Mutating a minibinder against ribosomal RNA large subunit methyltransferase H

The target is ribosomal RNA large subunit methyltransferase H from unclassified Euryarchaeota.

Target sequence: MGRVVVHIDSKPKNRSISSIIDDYRERLLPRGITLNVHGSSSGIEGYESEISGLSGNLVILDQRGTSMSSREMAAWMDSIQLSSETTHLAVGPHQGFSENVKQNADKTISLSRLTLTHEMSAALLMEQLYRATEINRGTAYHKD

Starting binder, the first template: SGLTQEELDAKMRALFYEVPRKYAEKYAGDKAKLRELIEIVEEAGNKDLNGMQVMLQTLEEVLAEVSA

Predicted structure:
């Protein structure tokens, strides 16, 4: 199937961040990338339980994960969208993922060495996925 | 939604402008820490992250101000 699903634990509290994420969400939907905003009432344990139960490849964001250039991320996105499995990209909750989730994830990636809030990390991830799809589509959005 | 690409880019730049400003406030007077931040942002700029390029420019302005 090659679908890509981004997961965040709750709707962003920052209205500007929420607006940014919604706009990228709309742009990414026709490109096979969807966003699942989980319910905050389940808490962090509920979010991690849902993430751990997903079928397919689980990729998590962590500051210590593998760093990629924009073109590397585009090549990786092309590869996973051609695959037969769903790939899940999960943004950690406020405190980050537990050790159990980190150990069981199929891949861990990093978007920045800077310490970003989880809401800013979500916005950055959505922009980076948009950039990756623009590179793969050959548009002028990305400049080397 | 319905934002143009330029409007969305501007929102991303504004969002990521706050990171270097808060860092500069937190580490005021710690020039070594601020230089470390510039190195991190320069490295991120080589990855062509839209928000990181704005942060690099803003960090250089902030560092110049706190060094004055």
């Amino acid at each position: 199937m090659g679908r890509v699903v981004v997961h965040i634990d709750s709707k962003p509290k920052n209205r500007s961040i929420s607006s940014i994420i919604d706009d990228y969400r709309e742009r990414l939907l026709p490109r096979g990338i969807t966003l699942n905003v989980h319910g905050s009432s389940s808490g962090i344990e509920g979010y991690e339980s849902e993430i751990s139960g997903l079928s397919g490849n689980l990729v998590i964001l962590d500051q210590r994960g593998t760093s990629m250039s924009s073109r590397e991320m585009a090549a990786w996105m092309d590869s996973i969208q051609l695959s037969s499995e769903t790939t899940h990209l999960a943004v950690g909750p406020h405190q980050g993922f537990s050790e159990n989730v980190k150990q069981n994830a199929d891949k861990t990636i990093s978007l920045s060495r800077l310490t970003l809030t989880h809401e800013m990390s979500a916005a950055l991830l959505m922009e980076q996925l948009y950039r990756a799809t623009e590179i793969n589509r050959g548009t002028a959005y990305h400049k080397d | 939604s319905g934002l143009t690409q330029e409007e969305l880019d501007a929102k991303m730049r504004a969002l990521f402008y706050e990171v270097p400003r808060k860092y500069a406030e937190k580490y005021a007077g710690d020039k070594a820490k601020l230089r470390e931040l510039i190195e991190i942002v320069e490295e991120a700029g080589n990855k062509d992250l839209n928000g990181m390029q704005v942060m690099l420019q803003t960090l250089e302005e902030v560092l110049a101000e706190v060094s004055a």

All structures and binding outcomes here come from computation rather than measurement.

Q: Binder K11, in the first helix, rests against target I20. Does K11→L bring about stronger predicted binding than the template's?

A: No, predicted binding weakens greatly, and the design cannot be placed reliably on the target. Leucine might seem a natural partner for isoleucine, but the position may need lysine's charge or reach.

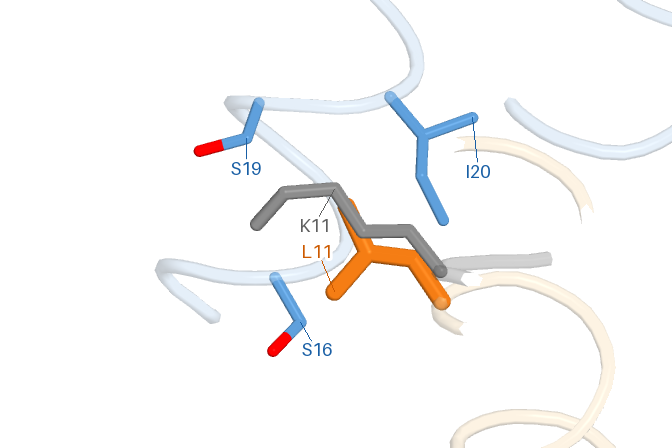
K11→L, with the old side chain in gray, the new one in orange, and target S16, S19 and I20 in blue. In every panel, a dashed line is a polar contact in that particular model; the description keeps to bonds found in a majority of the models.

Q: Does K11→V, at the same contact with target I20, make this a better binder?

A: No, it is predicted to be a much worse one, again with no dependable binding position. Valine also lacks charge and reach, and it tends to suit helices poorly.

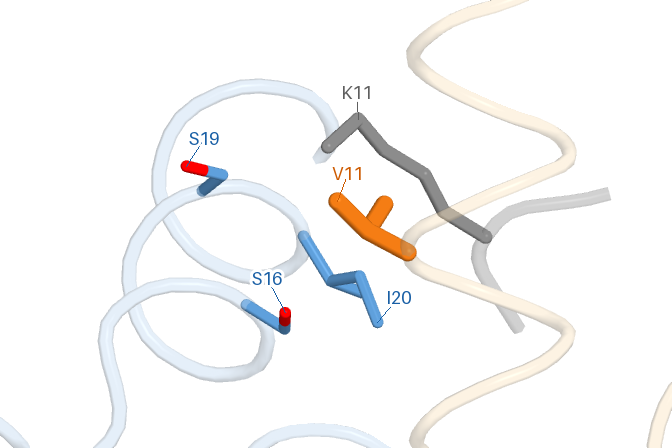
K11→V beside target S16, S19 and I20.

Q: Binder E18, in the first helix, has no lasting contact with the target. How would E18→P change the interaction?

A: It would strengthen it greatly, by prediction, and this design becomes the template. Proline makes no lasting contact either, but the binder shifts, and its D9 hydrogen bonds to target Y141 while nearing the like-charged target E127. Proline may bend the helix into a better fit.

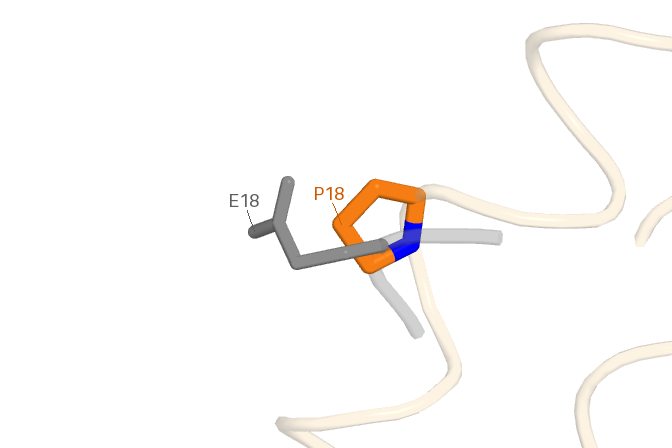
E18→P, with no target residue close enough to draw.

Q: Binder L49, in a loop, lies against target L124, E127 and Q128. Is L49→R worth synthesizing for tighter binding?

A: No, it is expected to bind worse. Arginine trades those contacts for a hydrogen bond to the backbone of target M68, and binder D9 loses target Y141. The new bond probably cannot replace leucine's nonpolar packing.

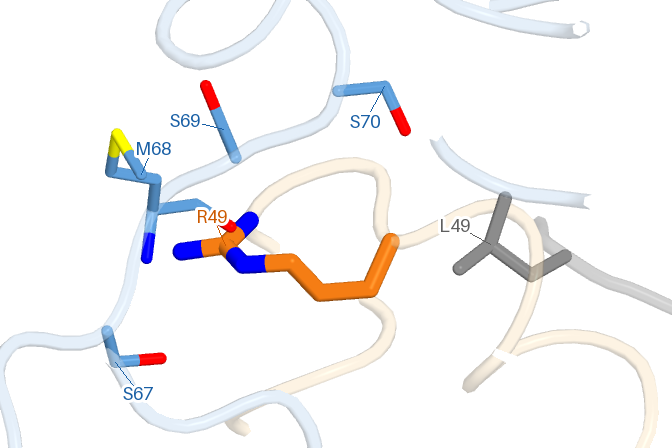
L49→R near target S67, M68, S69 and S70, with the old binder laid onto the new pose.

Q: Binder M52, in the third helix, touches target S112. Is the effect of M52→F on affinity positive, negative, or null?

A: Strongly negative, as computed. Phenylalanine still touches target S112, but hydrogen bonds from binder Q5 and D9 to target Y130 and Y141 disappear. A rigid ring may displace the binder where flexible methionine adapts.

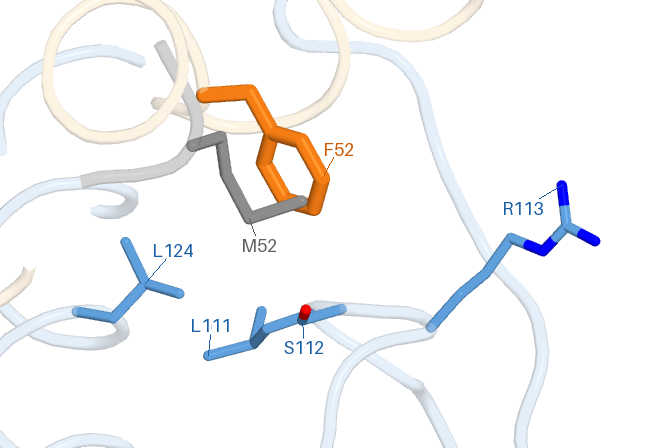
M52→F among target L111, S112, R113 and L124.

Q: Does L49→F, replacing the leucine against target L124, E127 and Q128, bring about stronger binding than the template's?

A: No, modelled binding weakens. The ring keeps target E127 and Q128 and adds S70 and R131, but leaves L124. Arginine also loses target L124, which suggests that leucine's fit there matters.

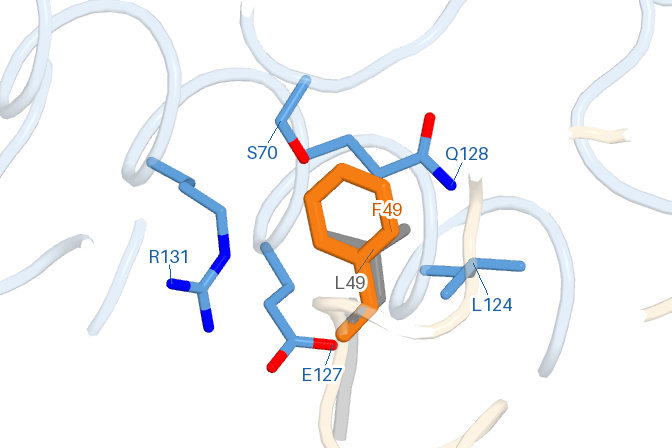
L49→F with target S70, L124, E127, Q128 and R131.

Q: Binder Q5, early in the first helix, hydrogen bonds to target R27, Y130 and Y141. Does Q5→N make this a better binder?

A: No, it is predicted to be about the same, so Q5 stays. The shorter amide keeps the bonds to target R27 and Y130 and still touches Y141, which seems to suffice.

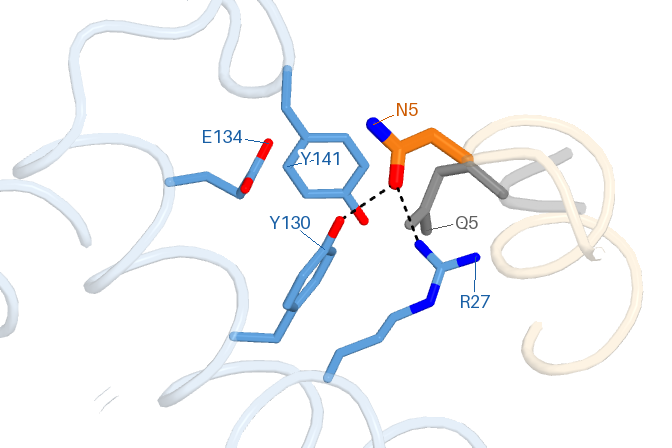
Q5→N with target R27, Y130, E134 and Y141.

Q: Binder L37, in the second helix, only grazes target L114. How would L37→V change the interaction?

A: It would be expected to weaken it. Valine has no lasting target contact, and binder G45 loses a backbone hydrogen bond to target S67. The shorter, beta-branched side chain may support this helix and the following loop less well.

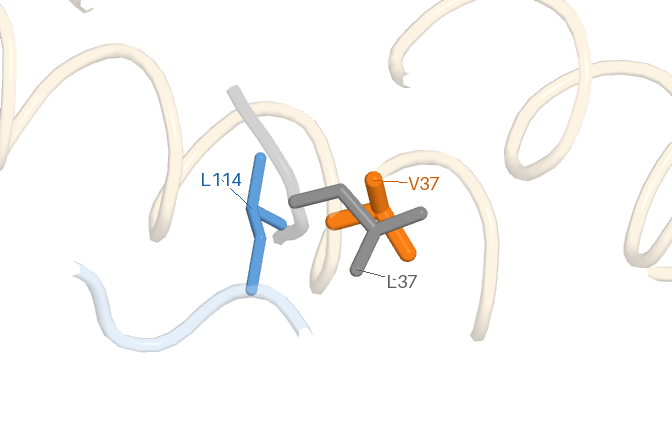
L37→V near target L114.

Q: Binder F16, in the first helix, sits on target L116, M120 and L124. Is F16→W worth synthesizing for tighter binding?

A: Yes, likely worth it: predicted binding improves greatly, and this design becomes the template. Tryptophan meets the same hydrophobic residues and probably covers them more fully. Binder K11 also gains a salt bridge with target D23.

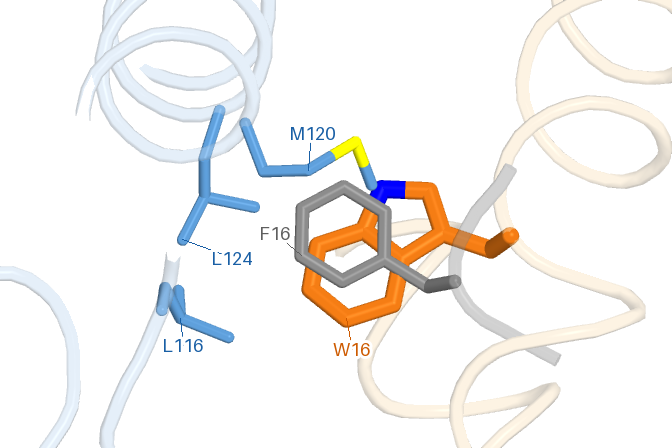
F16→W against target L116, M120 and L124.

Q: Binder K11 now touches target I20, hydrogen bonds to target S19 and pairs with target D23. Is the effect of K11→L on this template's affinity positive, negative, or null?

A: Negative, by a large predicted margin, and no reliable bound arrangement emerges. Leucine can form neither polar bond, which supports the idea that this position needs a long, charged side chain.

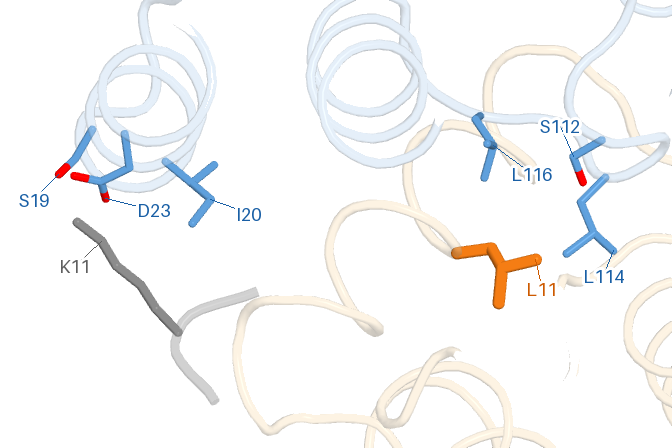
K11→L laid onto the earlier design's pose, with target residues including S19, I20 and D23.

Q: Binder G45, in the loop after the second helix, shares a backbone hydrogen bond with target S70. Does G45→L bring about stronger binding than the template's?

A: No, computed binding weakens sharply. Leucine finds no steady partner, and contacts rearrange as far away as binder Q5 and D9. It may favor a loop shape that fits the target poorly.

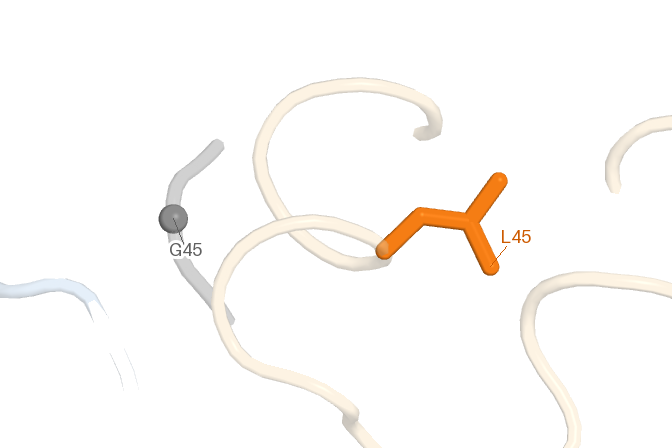
G45→L, with the old binder laid onto the new pose and no target residue close enough to draw.

Q: Binder Y23, in the first helix, hydrogen bonds to the backbone of target T115. Does Y23→L make this a better binder?

A: No, a far worse one in the prediction, which leaves its placement uncertain. Leucine lacks the ring and hydroxyl that probably fasten the helix to this target loop.

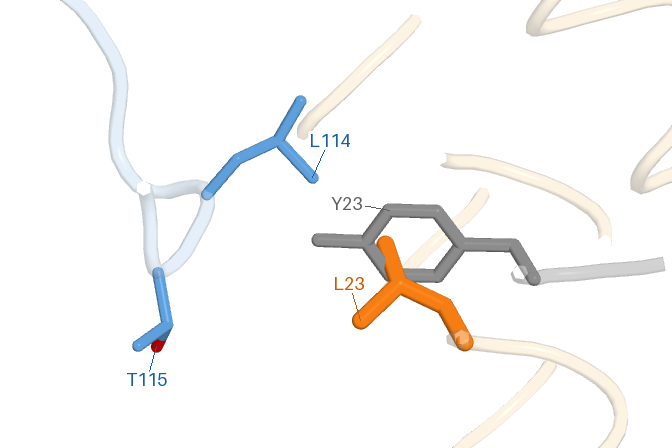
Y23→L beside target L114 and T115.

Q: Binder loop residue D48 hydrogen bonds to target S70, forms a salt bridge with target R131 and touches target H142. How would D48→T change the interaction?

A: It would weaken the modelled interaction greatly. Threonine only brushes target S70, E127, Q128 and R131. Losing the negative charge opposite the arginine is the likely cost.

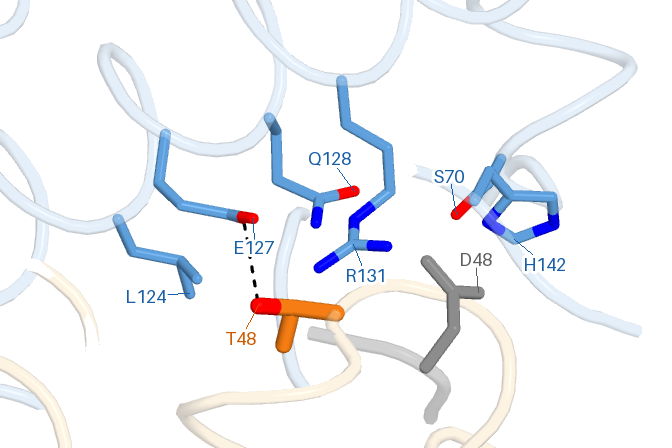
D48→T with target residues including S70, R131 and H142.

Q: Binder L3, ahead of the first helix, hydrogen bonds through its backbone to target R27. Is L3→V worth synthesizing for tighter binding?

A: No, it is predicted to bind much worse. Valine keeps that bond and adds contact with target D23, while several first-helix contacts change. The contacts do not explain so large a drop.

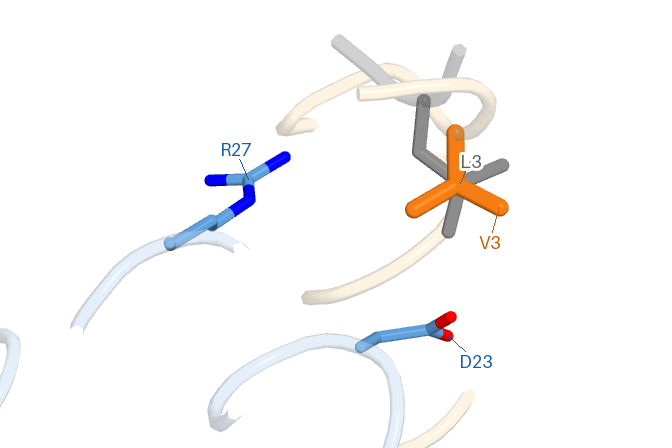
L3→V near target D23 and R27.

Q: Is the effect on affinity of G45→P, replacing the glycine bonded to the backbone of target S70, positive, negative, or null?

A: Positive, as predicted, and this design becomes the template. Proline gives up that bond but settles against target S67, M68 and S69, and binder M12 gains contact with target D23 and Y24. Unlike leucine, proline may hold the loop in a shape that matches the target.

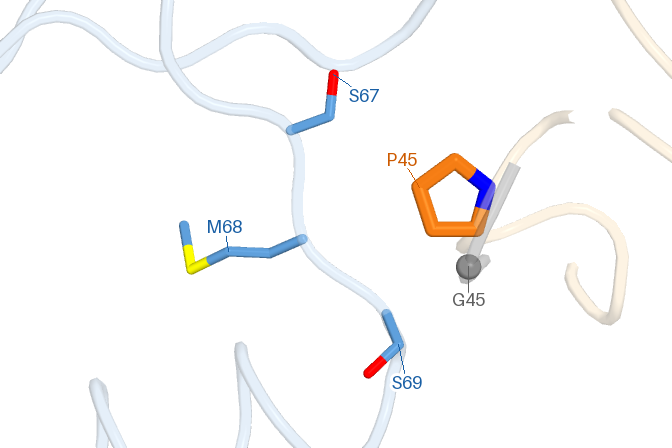
G45→P alongside target S67, M68 and S69.

Q: Binder L37 now rests on target L114. Does L37→Q bring about stronger binding than the template's?

A: No; predicted binding roughly matches the template's, and L37 stays. Glutamine also reaches target L114. Taken with the valine result, this suggests that length or helix preference matters more here than hydrophobicity.

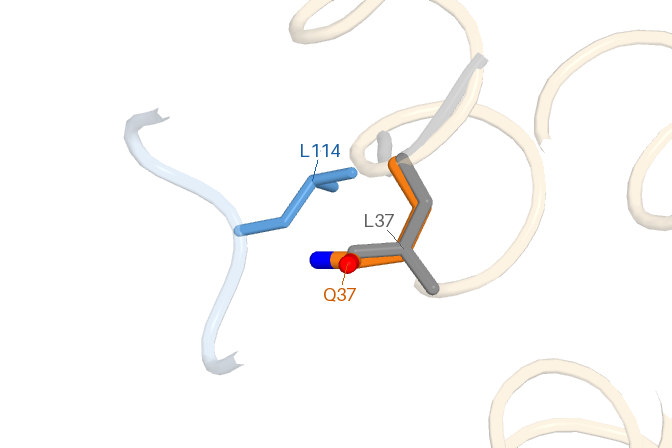
L37→Q beside target L114.

Q: Binder W16 now contacts target I20, A123 and L124 and hydrogen bonds to target E127. Does W16→V make this a better binder?

A: No, it is computed to be a much worse one. Valine touches only target M120. It seems too small to fill the space, and its side chain cannot hydrogen bond.

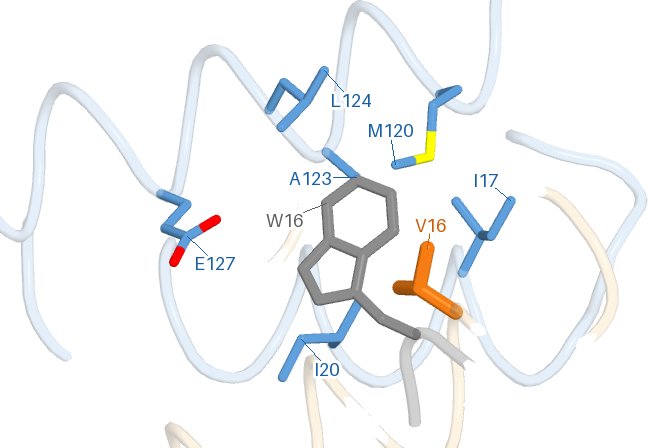
W16→V among target I17, I20, M120, A123, L124 and E127.

Q: Binder L8, in the first helix, leans on target R27 and Y130. How would L8→F change the interaction?

A: It likely wouldn't change predicted binding, so L8 stays. Phenylalanine adds target D23 and Y24 to those contacts. Losses elsewhere may offset this: binder L15 no longer hydrogen bonds to target S16, and binder N46 packs less against target Q128.

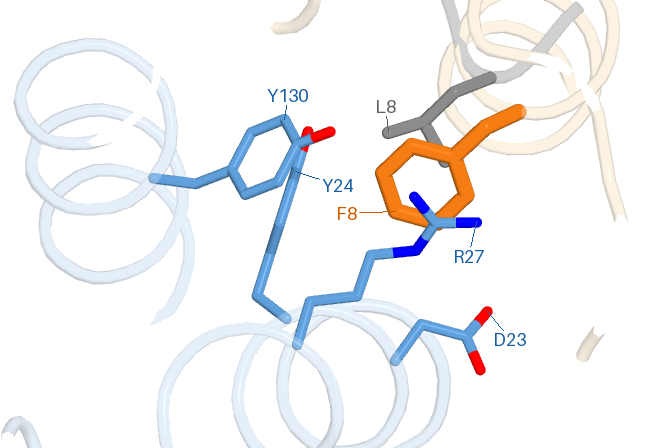
L8→F with target D23, Y24, R27 and Y130.

The best design carries F16→W, E18→P and G45→P. It is predicted to bind far better than the starting binder, and its interface is modelled with confidence.

Final sequence: SGLTQEELDAKMRALWYPVPRKYAEKYAGDKAKLRELIEIVEEAPNKDLNGMQVMLQTLEEVLAEVSA

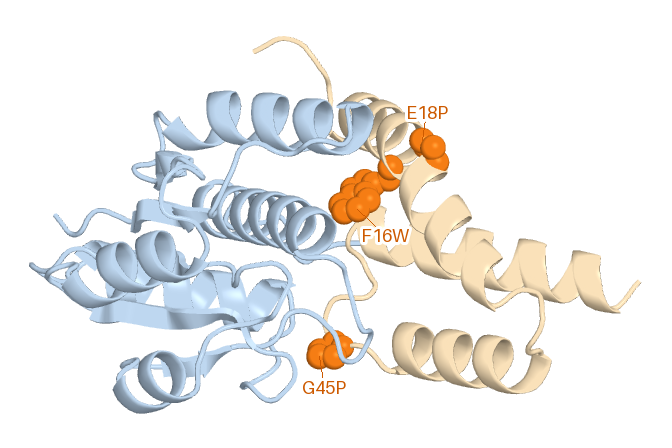
The whole final complex, with the target in pale blue, the binder in pale orange and the mutated side chains as orange spheres.

Against this target, the predictions favor a hydrophobic center surrounded by specific polar contacts. At the center, binder position 16 does best with a large aromatic side chain, tryptophan, which covers target I20, A123 and L124 and bonds to target E127. Leucine at binder position 49 and flexible methionine at 52 also meet target L124. Around them, the predictions favor lysine at binder position 11 for target D23, tyrosine at 23 for the backbone of target T115, and aspartate at 48 for target S70 and R131. Proline is favored at binder positions 18 and 45, probably for the backbone shape it sets.

Among binder positions, 5 tolerates a shorter amide, 8 an aromatic ring and 37 a glutamine, all without predicted gain. The predictions argue against removing the polar groups at 11 and 23 or the charge at 48, shrinking 3, 16 or 37 to valine, and placing leucine at 45, arginine at 49, or phenylalanine at 49 or 52.